# Designing a minibinder against a Burkholderia gladioli surface-adhesin E family protein

The binder covered a stretch of the target made up of strands bearing aromatic and aliphatic side chains, neighbouring loops with scattered acidic residues, and the start of a helix. The target was a surface-adhesin E family protein from Burkholderia gladioli, possibly a single domain of it, and the binder was 64 residues long.

Target sequence: MDLSQRCAAFALMGLASTVASAANWQPVDTVEADGIHFFVDRASLVKNGPFTKVWVKANADRVQRYSTPDGPRFYHSAISQYLFKCGAGQVAIAQSVTYSDLDGGGTPIDNVKYPAPEHDLAETVPGSVGDGLLKFVCAR

Starting binder: MKKVFVLFPFRVKEDSKAKGKKITEDDLSDFQLKSLRLLEKEGYEIISIEQVFRPVIVRAVLKK

Here is the predicted structure of the unmutated complex.
Amino acid sequence: MDLSQRCAAFALMGLASTVASAANWQPVDTVEADGIHFFVDRASLVKNGPFTKVWVKANADRVQRYSTPDGPRFYHSAISQYLFKCGAGQVAIAQSVTYSDLDGGGTPIDNVKYPAPEHDLAETVPGSVGDGLLKFVCAR
Amino acid sequence: MKKVFVLFPFRVKEDSKAKGKKITEDDLSDFQLKSLRLLEKEGYEIISIEQVFRPVIVRAVLKK
Repeated sequence: MDLSQRCAAFALMGLASTVASAANWQPVDTVEADGIHFFVDRASLVKNGPFTKVWVKANADRVQRYSTPDGPRFYHSAISQYLFKCGAGQVAIAQSVTYSDLDGGGTPIDNVKYPAPEHDLAETVPGSVGDGLLKFVCAR
Repeated sequence: MKKVFVLFPFRVKEDSKAKGKKITEDDLSDFQLKSLRLLEKEGYEIISIEQVFRPVIVRAVLKK
């Protein structure tokens, strides 16, 4: 009967691992997005000097299309890691993954990583989606 | 003064453009166009629009 007791202990450890991986998606309600909804994962927020990294989810009510050399790609959501420089009102992207379904569901369509995103920082447009994301993230 | 802005979302309307290629307003999504109008409402004159890989960058100057 030792095997059944050890199985129960492993189940408890499994539950702890599941909780540790949960995202905390908070909607950014102050942004006009015309059928695209933005969420910030507060649990992923990391501050390092003047920079803040965080994951942002975009859910599109309508399928989004873009072209590649191999033909068109289609997605319903994107989950991207952004780099913010809050003191300068600036943002860059460190990684972006597009998905076939909402909420990062279905299959990953494209996965782009940007080396040295701190060299690509640029200001957000006042009153835009980017400004709303920056204010949400930089307020804490 | 001249500034550089990033527009959201990062993809242009129809097809992806080559990295660093200058594009026009006709290539922008509705969201990106709204951002351009906001910049103009703030008094900026748009100098150029270009796609730098995925991000779309706008160079603009504040009018007198």

All structures and binding changes came from computational prediction, not measurement. Each round made substitutions in the parent sequence, the best binder up to that point, and was compared with it.

## Round 1

E14Q with R54V was predicted to impair binding. Binder loop residue R54 had formed a salt bridge with target D110 and rested against V112 and Y114. Valine kept only the Y114 contact, so the lost charge pair was a likely cause. Position 14 remained peripheral.

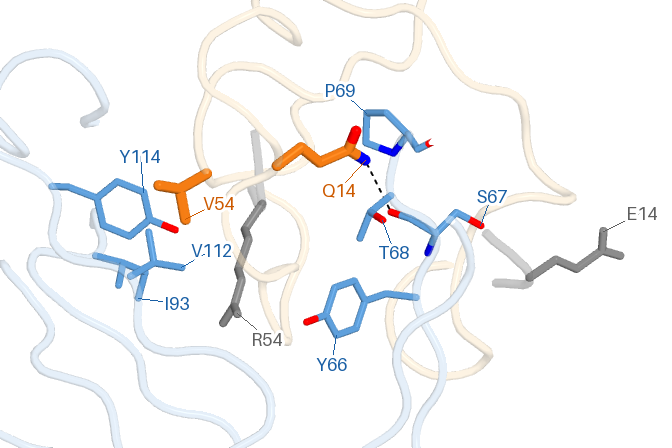
R54V and E14Q near target S67, V112 and Y114, with old side chains gray, new ones orange and target residues blue. Only one of the repeated predictions is pictured each time, with dashes for its possible hydrogen bonds; some don't hold up in repeat predictions, and the text doesn't count them.

## Round 2

With F8R and R54E, the modelled interaction got much weaker, and the binder could not be placed reliably. Its loop residue F8 had nestled against target Y82, V91, V129 and G130. Arginine may have suited that site poorly, while E54 would have faced the like charge of target D110.

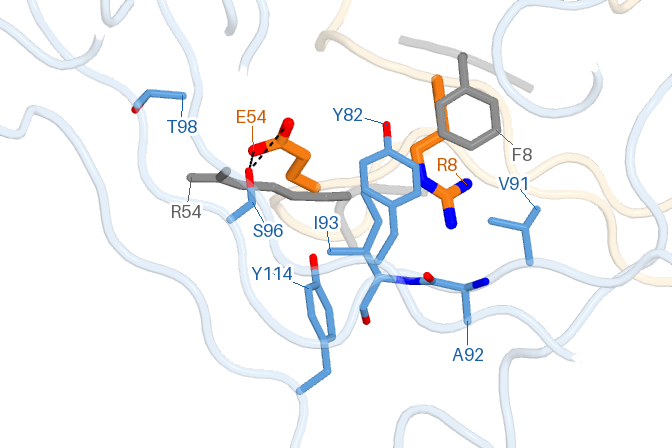
F8R and R54E with target Y82, V91 and Y114.

## Round 3

K3R, F5R and S35F were expected to hurt greatly, and gave no dependable complex. On the binder's first strand, K3 had paired with target E123 and F5 had lain across E123 and V125. Helix residue S35 had also touched V125, so all the changes disturbed one patch.

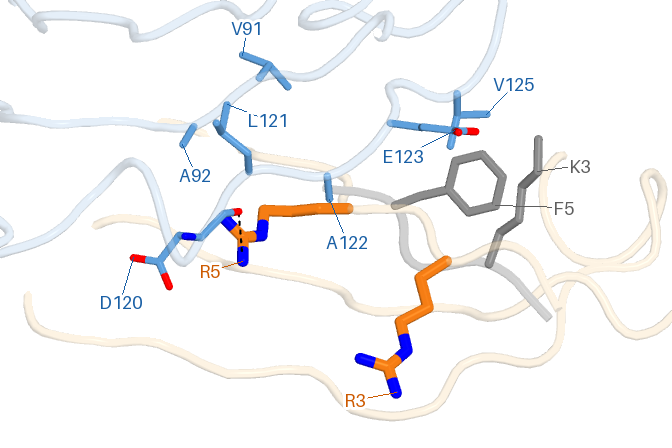
F5R and K3R with target E123 and V125.

## Round 4

F5N, S35L and R54G were predicted to impair binding severely. The binding mode became uncertain, but removing both the ring over target V125 and the charge opposite target D110 plausibly weakened separate anchors.

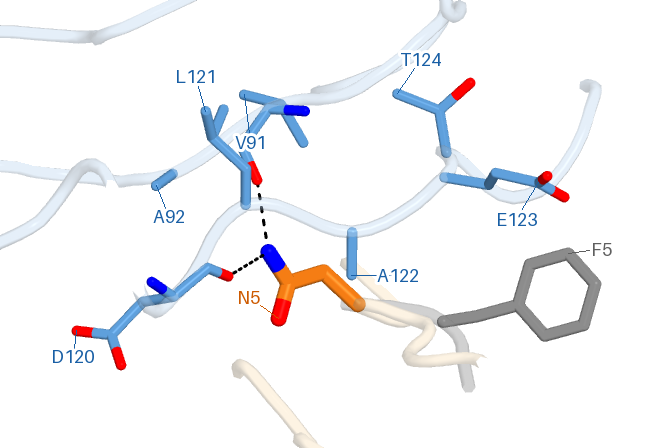
F5N with target A122, E123 and T124.

## Round 5

The modelled interaction got stronger with V6A, E42N and P55R. Proline on the binder's third strand had touched only target Y114, whereas arginine also reached I93 and formed a salt bridge with D120. In the binder's helix, N42 gained contact with target P126. A6 lost valine's contact with target A122 but kept the backbone hydrogen bond to E123. The new charge pair probably contributed, though it was not tested alone. This variant became the parent sequence.

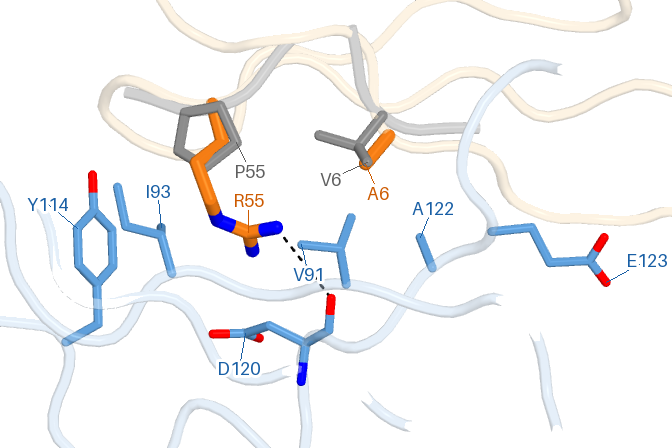
V6A and P55R with target I93, Y114, D120 and E123.

## Round 6

F8E, E14S and F53E left predicted binding about the same, and the parent sequence stayed. E8 gave up the ring's hydrophobic contacts and only grazed target S128, V129 and G130. Binder loop residue 53 lost target V112 but kept Y114, and S14 had no steady partner. A new contact between binder V12 and target Y66 may have offset these losses.

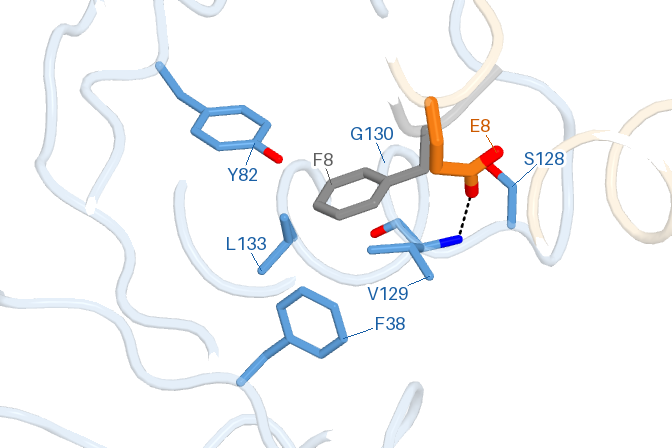
F8E with target Y82, S128, V129 and G130.

## Round 7

P9M, E14V and R54Y were expected to hurt. Y54 lay against target V112 and Y114 but could not replace the salt bridge to D110, and neighbouring binder R55 lost its nonpolar contacts. M9 and V14 only brushed the target.

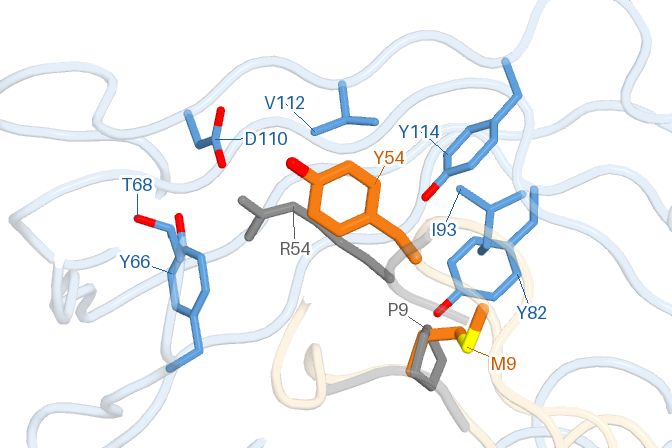
R54Y and P9M with target I93, D110, V112 and Y114.

## Round 8

F5M with A6K made the modelled interaction far weaker, leaving no trustworthy placement. Both sat in the binder strand that hydrogen-bonded to the backbone of target E123. Losing the ring or crowding in a long lysine could have upset that pairing.

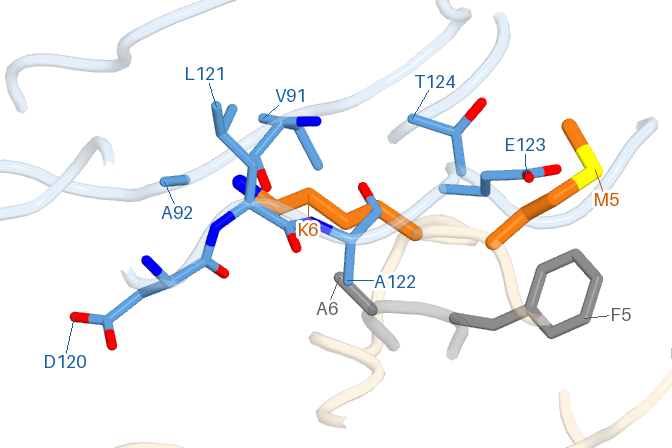
A6K and F5M laid onto the earlier design's pose, with target A122 and E123.

## Round 9

L7F and S35E were predicted to impair binding. Both positions touched the area around target V125 only lightly, before and after. The binder shifted, however, and its A6 lost the backbone hydrogen bond to target E123, suggesting that the added bulk or charge had displaced the strand.

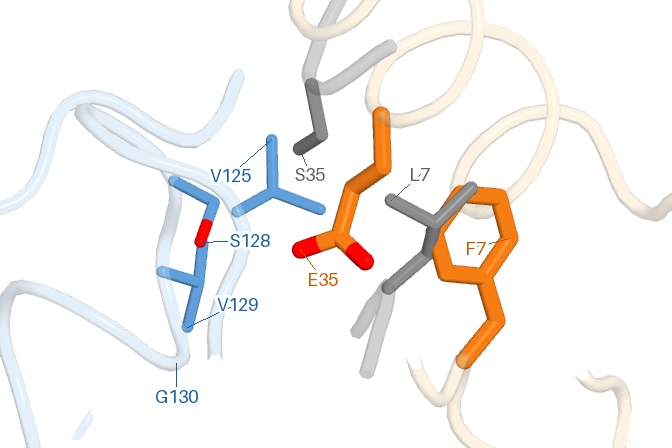
S35E and L7F with target V125, S128 and V129.

## Round 10

F5L and R54I were expected to hurt badly, and the binder's position was unresolved. Leucine retained hydrophobicity without the flat ring that had covered target E123 and V125, and isoleucine offered no charge to D110.

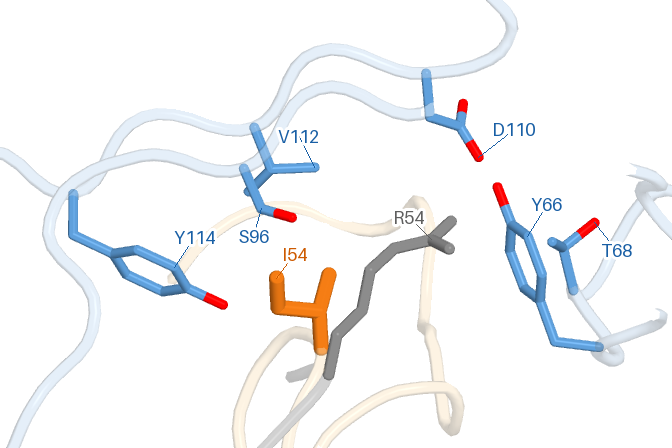
R54I with target D110, V112 and Y114.

## Round 11

The modelled interaction weakened sharply with P9N, F31Y and R55K, and no reliable arrangement emerged. Binder helix residue F31 had touched target A33 and V129, P9 had probably stiffened its loop, and R55 had bridged to target D120. Lysine kept the charge with less reach, but no single change could be blamed.

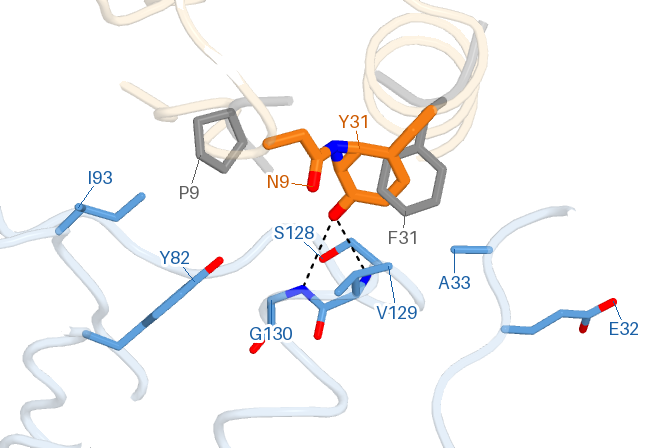
F31Y and P9N with target A33, Y82 and V129.

## Round 12

K3N plus F5H was predicted to impair binding greatly. No convincing complex formed. Asparagine could not keep the salt bridge to target E123, and histidine offered V125 a smaller, more polar ring.

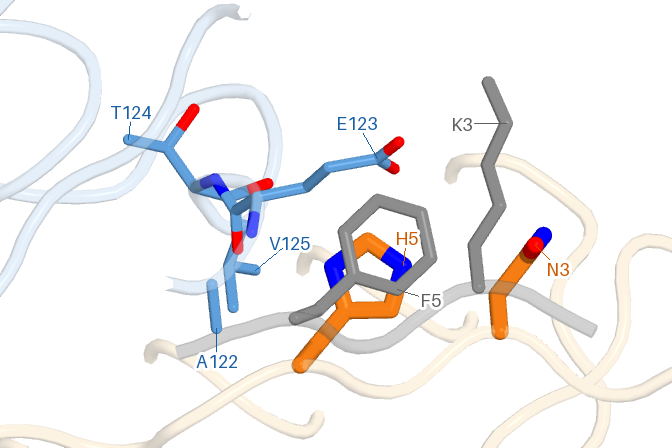
F5H and K3N with target E123 and V125.

## Round 13

F5Y, S16N and L38F were expected to hurt substantially, with the docking left in doubt. Binder S16 had lacked a steady partner, while helix residue L38 had fitted against target G127 and S128. A bulkier group there, or the added hydroxyl at position 5, may not have fitted.

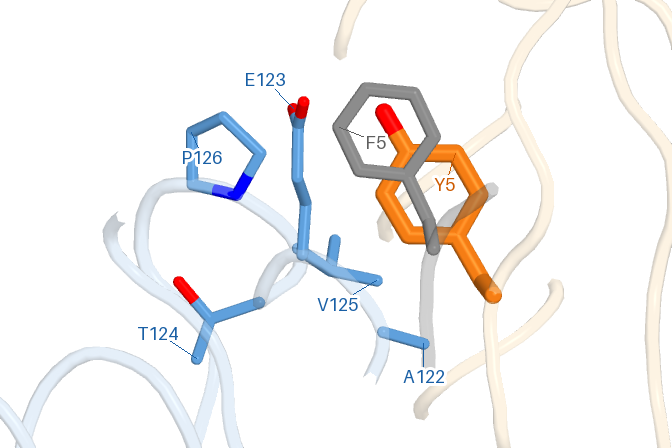
F5Y with target E123, V125 and P126.

## Round 14

With F10L and E14A, the modelled interaction got weaker. Binder loop residue 10 traded contact with target F38 for I93, and A14 had no lasting contact. Binder R55 also lost target I93 and Y114. The aromatic pairing with F38 may have helped seat the loop.

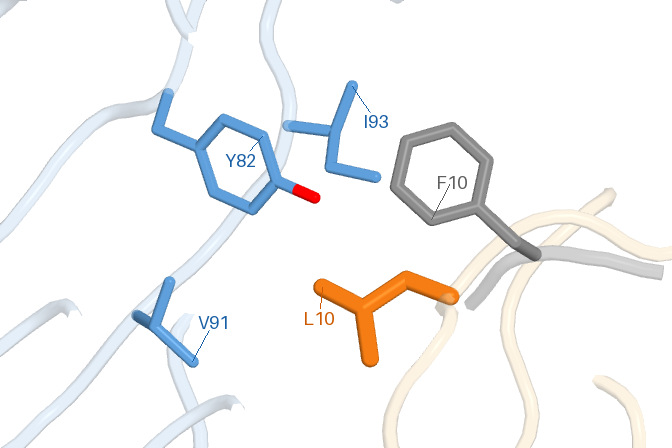
F10L, with the old binder laid onto the new pose, near target Y82, V91 and I93.

## Round 15

F8E, E14S and F31D were predicted to improve binding greatly, and the variant became the parent sequence. E8 now hydrogen-bonded to target S128 and the backbone of V129 and G130. These residues formed the start of a helix, where exposed backbone NH groups typically welcome a carboxylate. S14 settled against target S67, while D31 only skimmed A33.

Round 6 had also included F8E and E14S, without these hydrogen bonds. Shrinking binder residue 31, which had touched target V129, may have let E8 in, although retaining F53 could also have mattered.

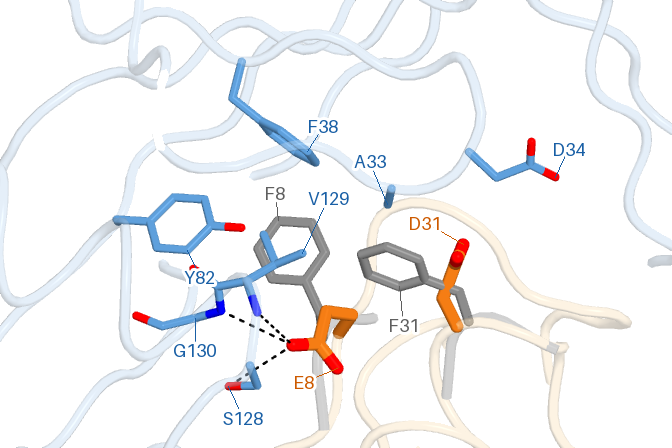
F8E and F31D with target A33, S128, V129 and G130.

## Round 16

D26E, Q32D and F53E made the modelled interaction much weaker. Binder positions 26 and 32 had no steady contacts in either form. F53 had rested on target V112 and Y114, but glutamate hardly reached Y114, and binder E8 lost its hydrogen bonds. The ring may have steadied this binding mode, though round 6 had tolerated its loss.

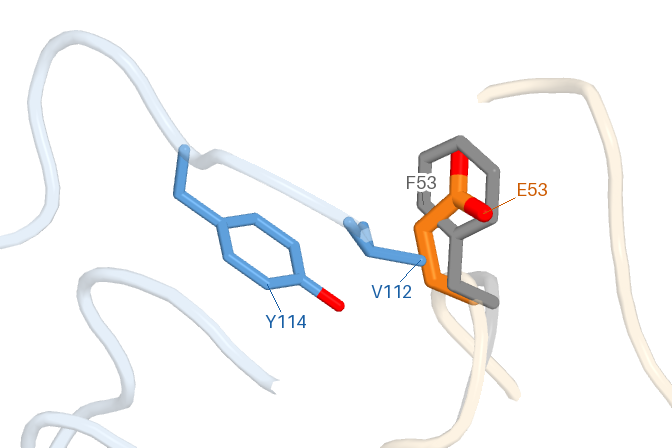
F53E with target V112 and Y114.

## Round 17

K2E with Q32D was expected to help, and both entered the parent sequence. Neither position touched the target steadily, so direct contacts did not explain the gain. Elsewhere, binder P9 gained target V91 and F10 gained A33, while hydrogen bonds to target S128 and Y75 were lost. The result also suggested that Q32D alone had not caused the drop in round 16.

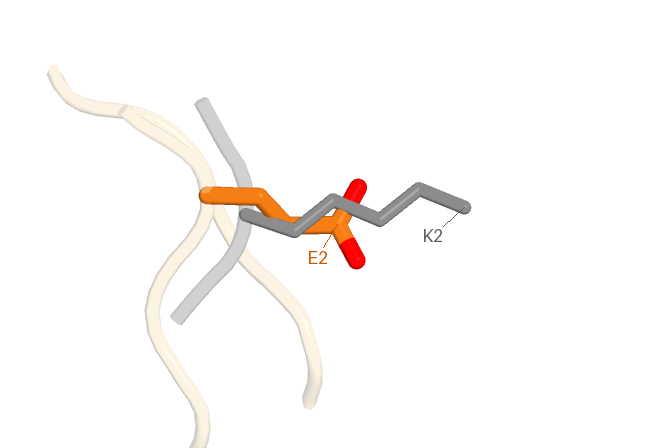
K2E, with no target residue close enough to be drawn.

## Round 18

L7F, E8L and L39K were predicted to impair binding severely, and the complex could not be modelled with confidence. Leucine could not accept hydrogen bonds from target V129 and G130. Lysine put a charge where binder helix residue L39 had met target V125, also close to the enlarged residue 7.

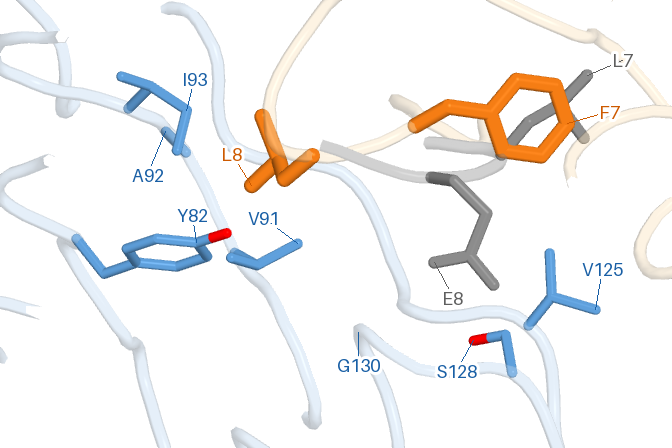
E8L and L7F laid onto the earlier design's pose, with target V125, S128 and G130.

## Round 19

E8M, S14M and D15F were expected to hurt greatly. M8 lay against target Y82, V91 and G130 but lost the hydrogen bonds to the helix, and M14 lost serine's bond to the backbone of target S67. Binder loop residue F15 kept its own backbone bond to S67 and gained Y66 and V112. The extra hydrophobic contact apparently did not repay the polar losses.

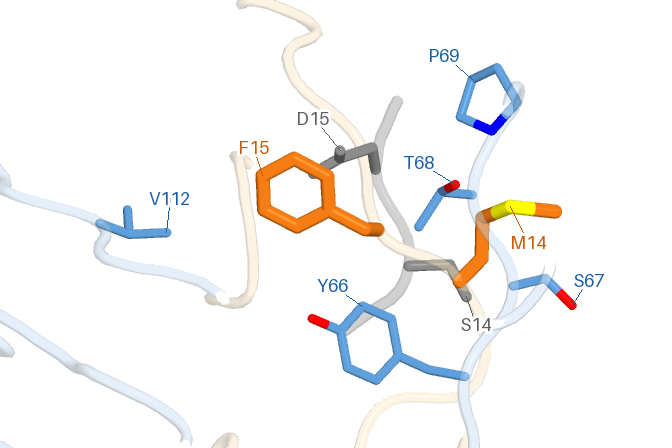
D15F and S14M with target Y66, S67, T68 and V112.

## What this target wanted from a binder

The best design came from round 17 and carried K2E, V6A, F8E, E14S, F31D, Q32D, E42N and P55R. Its interface was modelled confidently, and it was predicted to bind far better than the start.

Final binder: MEKVFALEPFRVKSDSKAKGKKITEDDLSDDDLKSLRLLEKNGYEIISIEQVFRRVIVRAVLKK

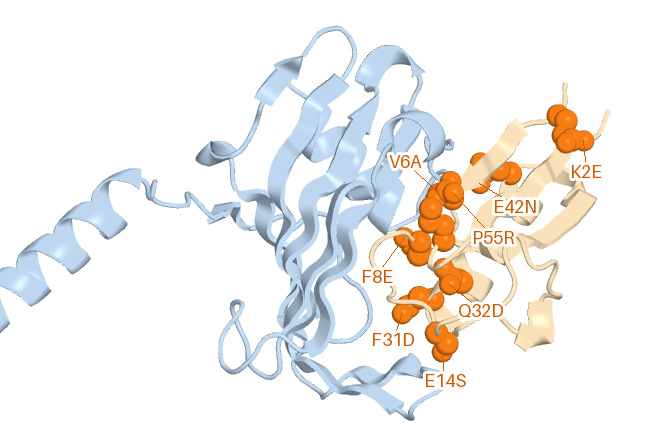
The final complex, with the target pale blue, the binder pale orange and side chains that differ from the start as orange spheres.

The predictions favored a binder strand paired with target E123 through the backbones of positions 4 and 6, with phenylalanine at 5 over V125. They favored positive side chains opposite the target's acids: K3 at E123, R54 at D110 and R55 at D120. In the binder's loop, they favored glutamate at 8 capping the target helix, together with aspartate at 31, as well as F10 against target F38 and serine at 14 bonding to S67. Binder L38 and L39 supplied nonpolar cover around target V125, G127 and S128.

Every variant that replaced binder F5 or R54 was predicted to bind worse, although other substitutions always came with those changes. The predictions also argued against enlarging L7, losing the ring at 53 in the later binding mode, and trading the hydrogen bonds at 8 and 14 for hydrophobic bulk.